The target is a DJ-1/PfpI domain-containing protein from leotiomyceta.

Target sequence: MTSTTPNKTLFRVGVLLLPSVQLLDASAIDLFGMITPEYLQACGLPKALVDMGVPVEIHYISATGAGTYMALTASATLPVTDSLSSPAVQPGQLDALLIPGPDPRTVPGEDVLVFLRAHKAADKTDILIICTGSFPAGFAGLLDGKTVTGPRALLGKLKEVFPAGNFVARRWERDGRIWSSGAITNGLDLTAAYLHDKFQKELADLVCGMAEVGDRGQDY

Starting minibinder sequence: SPKNQPPATEQEIADLRAFKARFLASFDRKYEASVRAGGGGMSRAMYERLRRIFERAFRAVIREAEAR

Folding the sequences together gives this model.
Amino acid sequence: MTSTTPNKTLFRVGVLLLPSVQLLDASAIDLFGMITPEYLQACGLPKALVDMGVPVEIHYISATGAGTYMALTASATLPVTDSLSSPAVQPGQLDALLIPGPDPRTVPGEDVLVFLRAHKAADKTDILIICTGSFPAGFAGLLDGKTVTGPRALLGKLKEVFPAGNFVARRWERDGRIWSSGAITNGLDLTAAYLHDKFQKELADLVCGMAEVGDRGQDY
Amino acid sequence: SPKNQPPATEQEIADLRAFKARFLASFDRKYEASVRAGGGGMSRAMYERLRRIFERAFRAVIREAEAR
Repeated sequence: MTSTTPNKTLFRVGVLLLPSVQLLDASAIDLFGMITPEYLQACGLPKALVDMGVPVEIHYISATGAGTYMALTASATLPVTDSLSSPAVQPGQLDALLIPGPDPRTVPGEDVLVFLRAHKAADKTDILIICTGSFPAGFAGLLDGKTVTGPRALLGKLKEVFPAGNFVARRWERDGRIWSSGAITNGLDLTAAYLHDKFQKELADLVCGMAEVGDRGQDY
Repeated sequence: SPKNQPPATEQEIADLRAFKARFLASFDRKYEASVRAGGGGMSRAMYERLRRIFERAFRAVIREAEAR
């Protein structure tokens, strides 16, 4: 039996795992898992709604390399699927890159900075900077000349360390391909806004409604 | 994208409308059954919100199919 099924382009998203990422920041990736037909089908939705879904490929990226495990907060761990040099995560191969917040005292290695600069320079990747992810992003120059936000308690420090950025106190902010959020659960509000910008409104509404996220608006 | 799909038949559109009606009716019945059993499930506010989301999603799917 042949039915009409919409063709959807694979959406490719990376998560940069630095030592030691806030678990709640990383949870934003789950919303990208929820837009897939496989997830929607698992929820028991009818085929007509399942077909709204978008296929998604998720890459967990770390300097430690594929097959290793990265520690997060709360004693959680995630398997790393890709090194920084993996062909699948180079500029042009990712539609989005999430930078969940590491310990703000962690100084990123030069390899991490080179990776981030390459994605910035290629201008093909939407970069979603959550919480203290603003520090590695800032060190890589991703915030220069951009209107961005970060954790409210750290905005003073961020302005001091990265004076070329224009820091505002909002839950999330978008400037071109650079998306940024405040602390922790504000990364979910940023991701909800990103899904509404990138995907069909009704799909984004469905996912955010089922997840009960994205209702707080952009301003505190 | 809807532009990459063959035209929907009248029967396919009718089937989508029937699916919408059955899904929403089932969703309503599950909610009402929860209320009769003394609650503990979804709040009325959440039920109404999700119902609007589902209804709008079905309408979008139907409109897309009609436009093909």

All structures and binding outcomes here are computed, not measured.

Problem: How does a candidate with glutamate in place of the binder's Arg63 fare against the target, compared with the starting sequence?

Solution: It is predicted to fare worse. Arg63, on helix 2, only grazes the target's Glu202, and the candidate has no reliable modelled pose. Repulsion between the two glutamates is a plausible cause. The starting design remains the parent sequence, the one that receives edits.

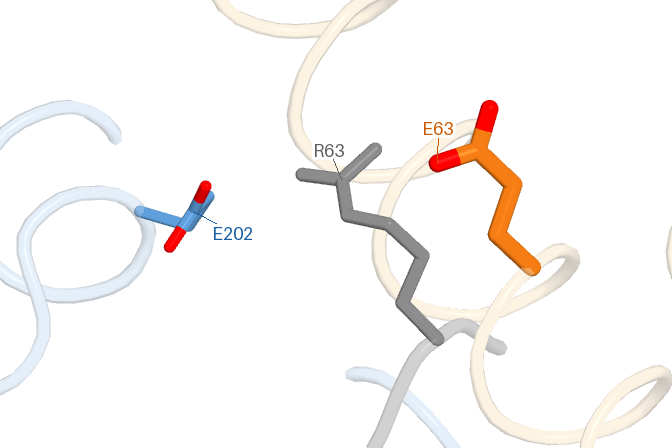
Glutamate in place of Arg63 near target Glu202, with the old side chain gray, the new one orange and the target blue. The close-ups each come from a single predicted structure, whose polar contacts are dashed; only those that persist from model to model count as bonds in the text.

Problem: How does arginine in place of the binder's Met46 stack up against the parent sequence?

Solution: It comes out ahead on predicted binding and is carried forward. Met46, on helix 2, rests against the target's Glu212. Arginine keeps that packing while adding a salt bridge to Glu212 and a hydrogen bond to the backbone of target Gly209. Its long stem can stand in for methionine, and its charged tip probably supplies the gain.

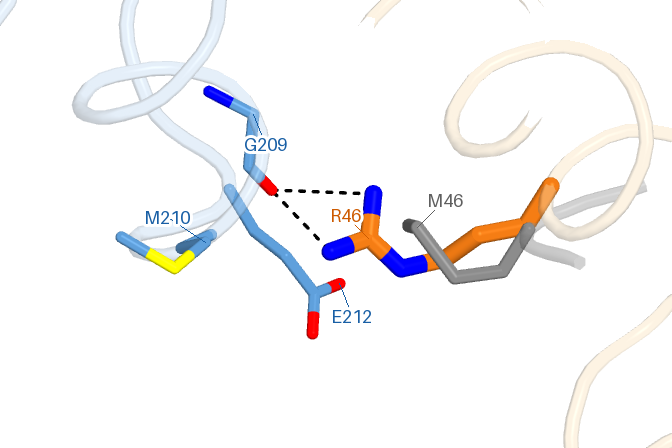
Arginine in place of Met46, with target Gly209, Met210 and Glu212.

Problem: Should methionine in place of the binder's Phe23 be considered a gain-of-binding edit?

Solution: No, the predicted loss is large. Phe23, on helix 1, lies against Pro46 in a target loop, whereas the methionine candidate cannot be placed with confidence. Aromatic rings stack well on proline, and a flexible chain may be a poor substitute for that flat face.

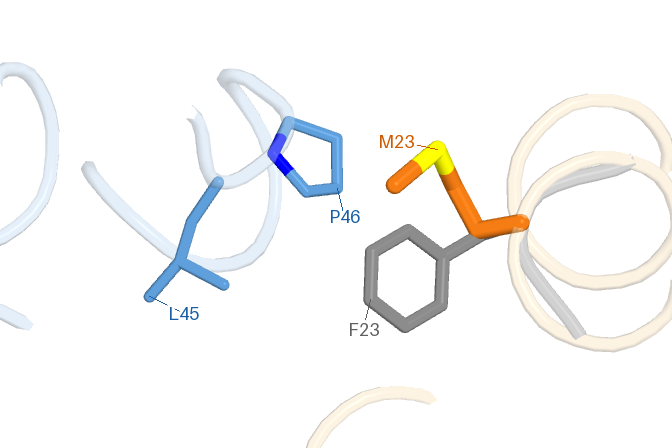
Methionine in place of Phe23, laid onto the parent's pose, with target Leu45 and Pro46.

Problem: How does histidine in place of the binder's Arg46 fare compared with the parent sequence?

Solution: It fares worse in the prediction, so arginine stays. Histidine still touches the target's Glu212 but loses both the salt bridge and the hydrogen bond to target Gly209. Being shorter and mostly uncharged, it probably cannot supply what arginine's tip does.

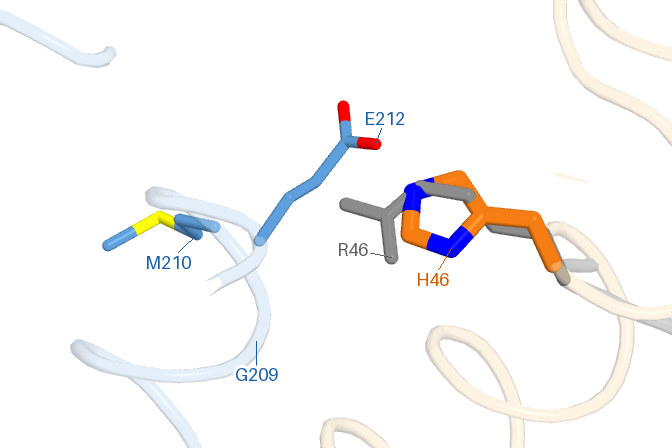
Histidine in place of Arg46, with target Gly209, Met210 and Glu212.

Problem: Where does lysine in place of the binder's Arg49 stand against the parent sequence?

Solution: It stands ahead on computed binding, and Lys49 joins Arg46 in the parent sequence. Arginine at this helix 2 position both leans on the target's Asp215 and forms a salt bridge with it. Lysine, also positive, keeps only the bridge, so the contacts do not explain the improvement.

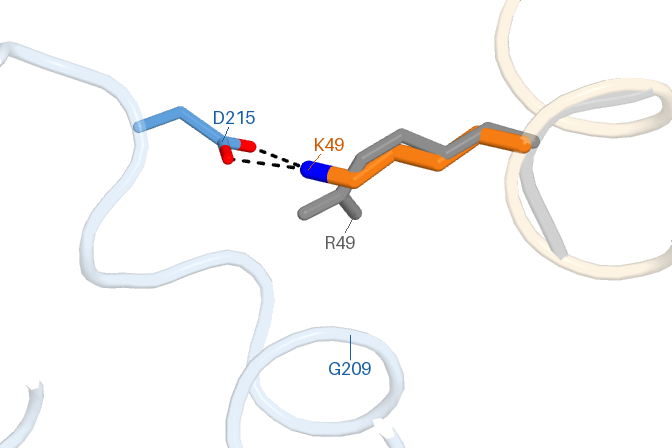
Lysine in place of Arg49, with target Gly209 and Asp215.

Problem: Does glutamine in place of the binder's Arg68 count as a gain in binding?

Solution: No, the predicted effect is about neutral, and the edit is not kept. This residue ends the chain in a loop, where neither the parent's arginine nor the glutamine holds a lasting contact with the target.

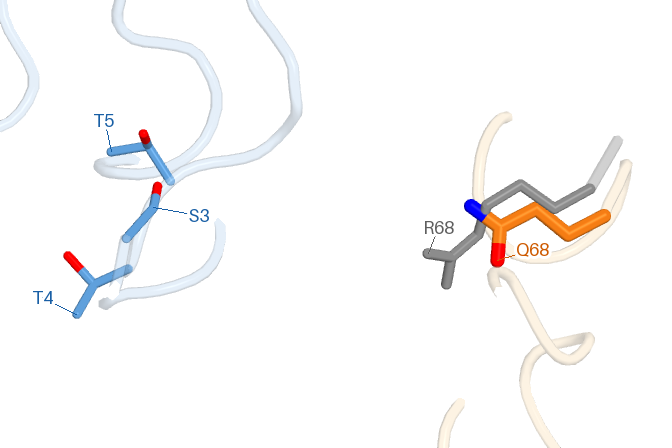
Glutamine in place of Arg68, with target Ser3, Thr4 and Thr5.

Problem: How does a candidate with serine in place of the binder's Gln5 fare?

Solution: It is expected to bind about as well as the parent sequence, which stays unchanged. Gln5, in the binder's opening loop, just brushes the target's Thr5. The shorter serine makes no persistent contact, suggesting that this light touch contributes little.

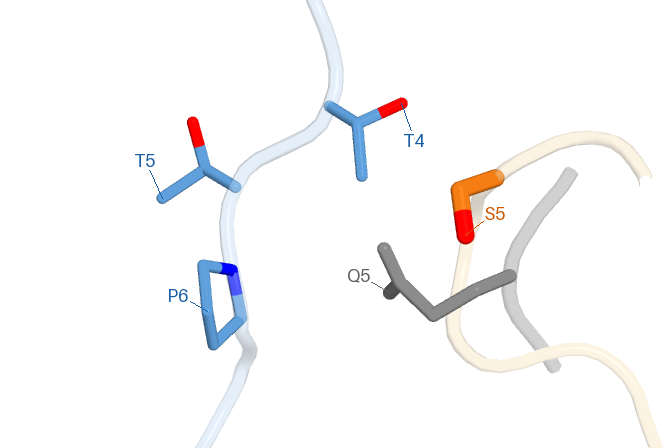
Serine in place of Gln5, with target Thr4, Thr5 and Pro6.

Problem: How does tyrosine in place of the binder's Glu12 stack up against the parent sequence?

Solution: The two are roughly level in modelled binding, and Glu12 stays. Neither side chain steadily engages the target from this part of helix 1. An aromatic ring presumably adds little without a surface to settle on.

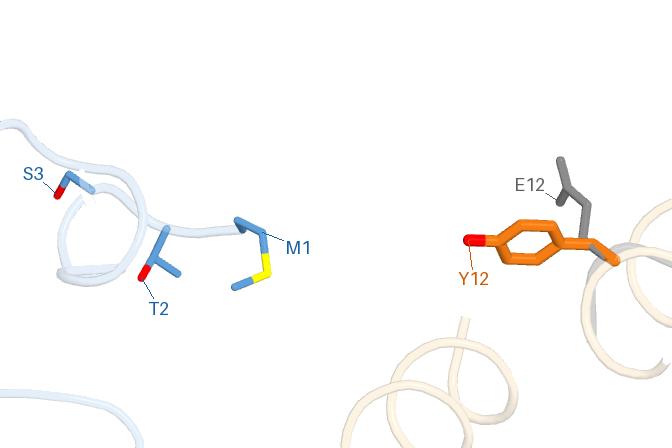
Tyrosine in place of Glu12, with target Met1, Thr2 and Ser3.

Problem: Is threonine in place of the binder's Arg68 a gain-of-binding edit?

Solution: No, computed binding is about the same, so the parent sequence stands. Threonine, like arginine and glutamine, finds no stable partner on the target. Length and charge seem to matter little at this end of the chain.

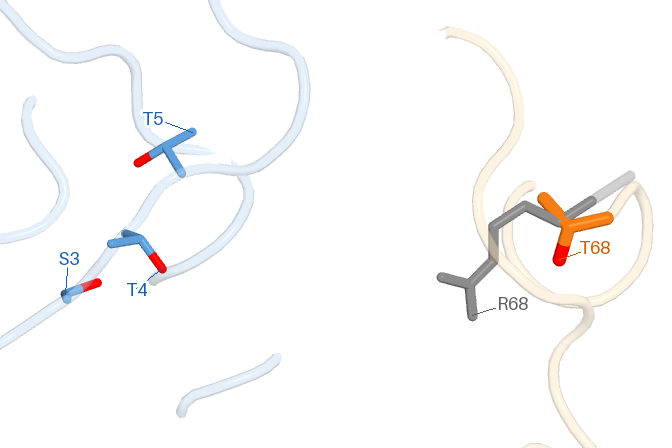
Threonine in place of Arg68, with target Ser3, Thr4 and Thr5.

Problem: How does tyrosine in place of the binder's Ala57 fare compared with the parent sequence?

Solution: It is predicted to fare far worse and is dropped. Ala57, on helix 2, sets its methyl group against Met52 in a target helix. With tyrosine, no dependable arrangement of the complex emerges. The likely reason is crowding, since a space that suits alanine may have no room for a large ring.

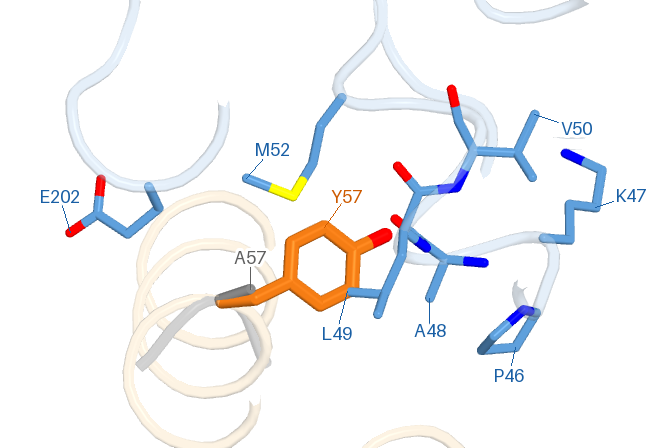
Tyrosine in place of Ala57, laid onto the parent's pose, with target residues including Ala48, Leu49, Met52 and Glu202.

Problem: Where does phenylalanine in place of the binder's Leu50 rank against the parent sequence?

Solution: It falls behind on predicted binding, so leucine stays. Leu50, on helix 2, sits against the target's Gly209. Phenylalanine also reaches target Glu212 and Asp215, but the binder shifts. Its Leu16 now meets target Pro46 and Ala48, and its Phe19 meets target Leu45. Meanwhile, binder Phe23 leaves target Pro46, and binder Arg46 loses its hydrogen bond to target Gly209 and its packing against Glu212. The larger ring appears to trade valuable contacts for less useful ones.

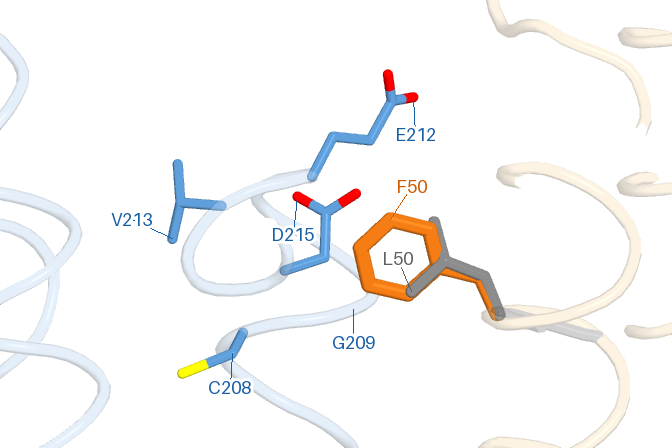
Phenylalanine in place of Leu50, with the old binder laid onto the new pose near target Gly209, Glu212 and Asp215.

Problem: Should glutamine in place of the binder's Arg46 be counted as a gain in binding?

Solution: No, it is expected to lose binding and is set aside. Glutamine only skims the target's Glu212, with neither arginine's salt bridge nor its hydrogen bond to target Gly209. Methionine, histidine and glutamine all trail arginine, which suggests that this site rewards reach combined with positive charge.

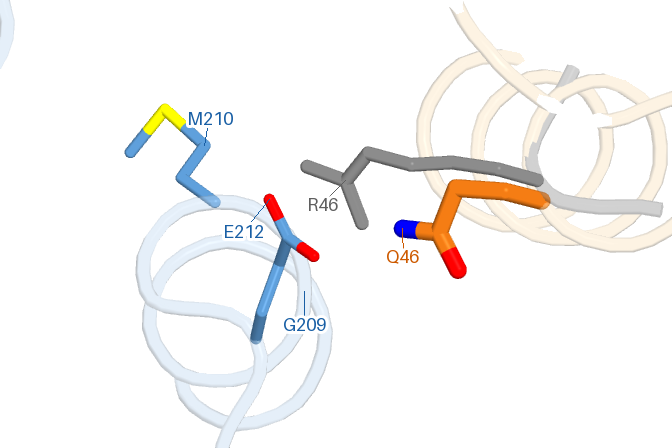
Glutamine in place of Arg46, with target Gly209, Met210 and Glu212.

Problem: How does a candidate with aspartate in place of the binder's Phe58 fare?

Solution: Its computed binding is far worse than that of the parent sequence, so Phe58 stays. The ring, on helix 2, nestles against the target's Leu49, while the aspartate candidate's position on the target is uncertain. Aspartate probably removes hydrophobic packing and brings a charge that is costly to bury.

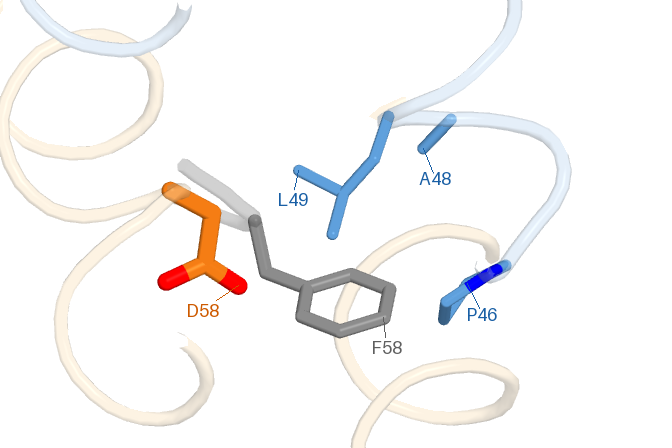
Aspartate in place of Phe58, with target Pro46, Ala48 and Leu49.

Problem: How does leucine in place of the binder's Phe23 measure up to the parent sequence?

Solution: It lands far behind in the prediction and is discarded. Phe23 covers the target's Pro46, but leucine, like methionine, yields no trustworthy pose. Both replacements are hydrophobic, so the ring's size and flat shape are probably what count.

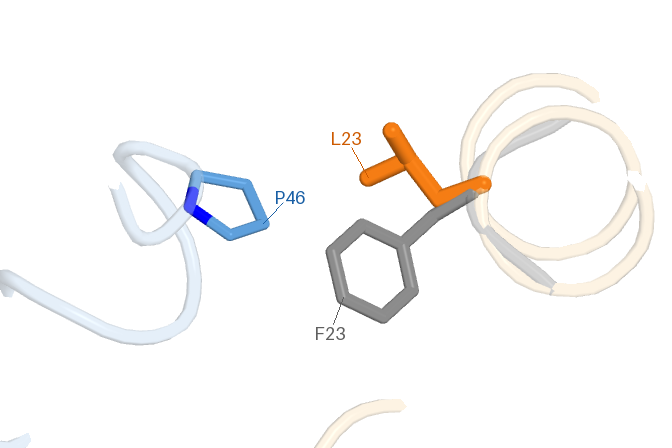
Leucine in place of Phe23, with target Pro46.

Problem: Is valine in place of the binder's Phe19 a gain-of-binding edit?

Solution: Yes, the predicted gain is large, and the edit is kept. Both side chains touch the target's Pro46 from helix 1. With valine, binder Phe23, one turn away, also regains a contact with target Leu45 that it has in the starting design. The smaller neighbour may let that ring settle more snugly, although this contact alone may not explain so large a gain.

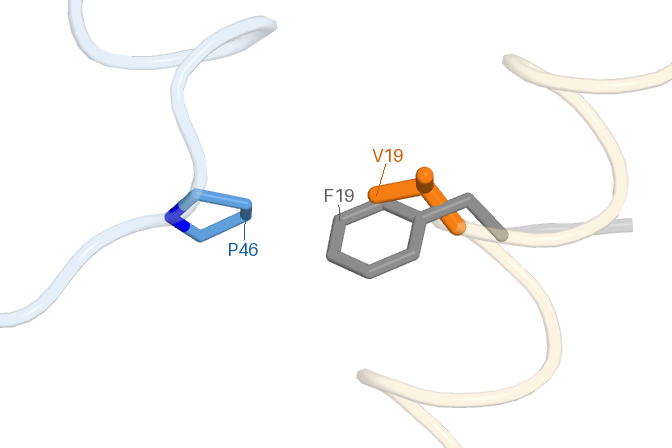
Valine in place of Phe19, with target Pro46.

The best design overall has valine in place of Phe19, arginine in place of Met46 and lysine in place of Arg49. It is predicted to bind far better than the start, and its interface is modelled with confidence.

Final sequence: SPKNQPPATEQEIADLRAVKARFLASFDRKYEASVRAGGGGMSRARYEKLRRIFERAFRAVIREAEAR

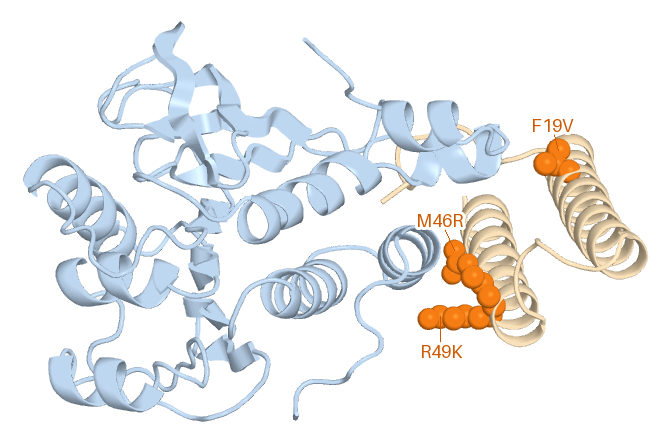
The whole final complex, with the target pale blue, the binder pale orange and the side chains that differ from the start as orange spheres.

Against this target, the predictions favor a closely fitted hydrophobic patch flanked by positive charges. On the binder's helix 1, they favor compact Val19 against target Pro46 and aromatic Phe23 against target Leu45 and Pro46. On helix 2, they favor hydrophobic Phe58 against target Pro46 and Leu49, small Ala57 against target Met52, and medium-sized Leu50 against target Gly209. The binder's Ile53, Phe54, Ala60 and Val61 complete the modelled packing, though no candidate tests them.

Opposite the target's acidic loop, the preferred binder residues are Arg46, which reaches both target Glu212 and the Gly209 backbone, and Lys49, which pairs with target Asp215.

The predictions argue against aliphatic replacements at binder position 23, bulky rings at 50 and 57, acids at 58 and 63, and shorter, neutral side chains at 46. The edits tried at 5, 12 and 68, where contact is faint or absent, leave expected binding essentially unchanged.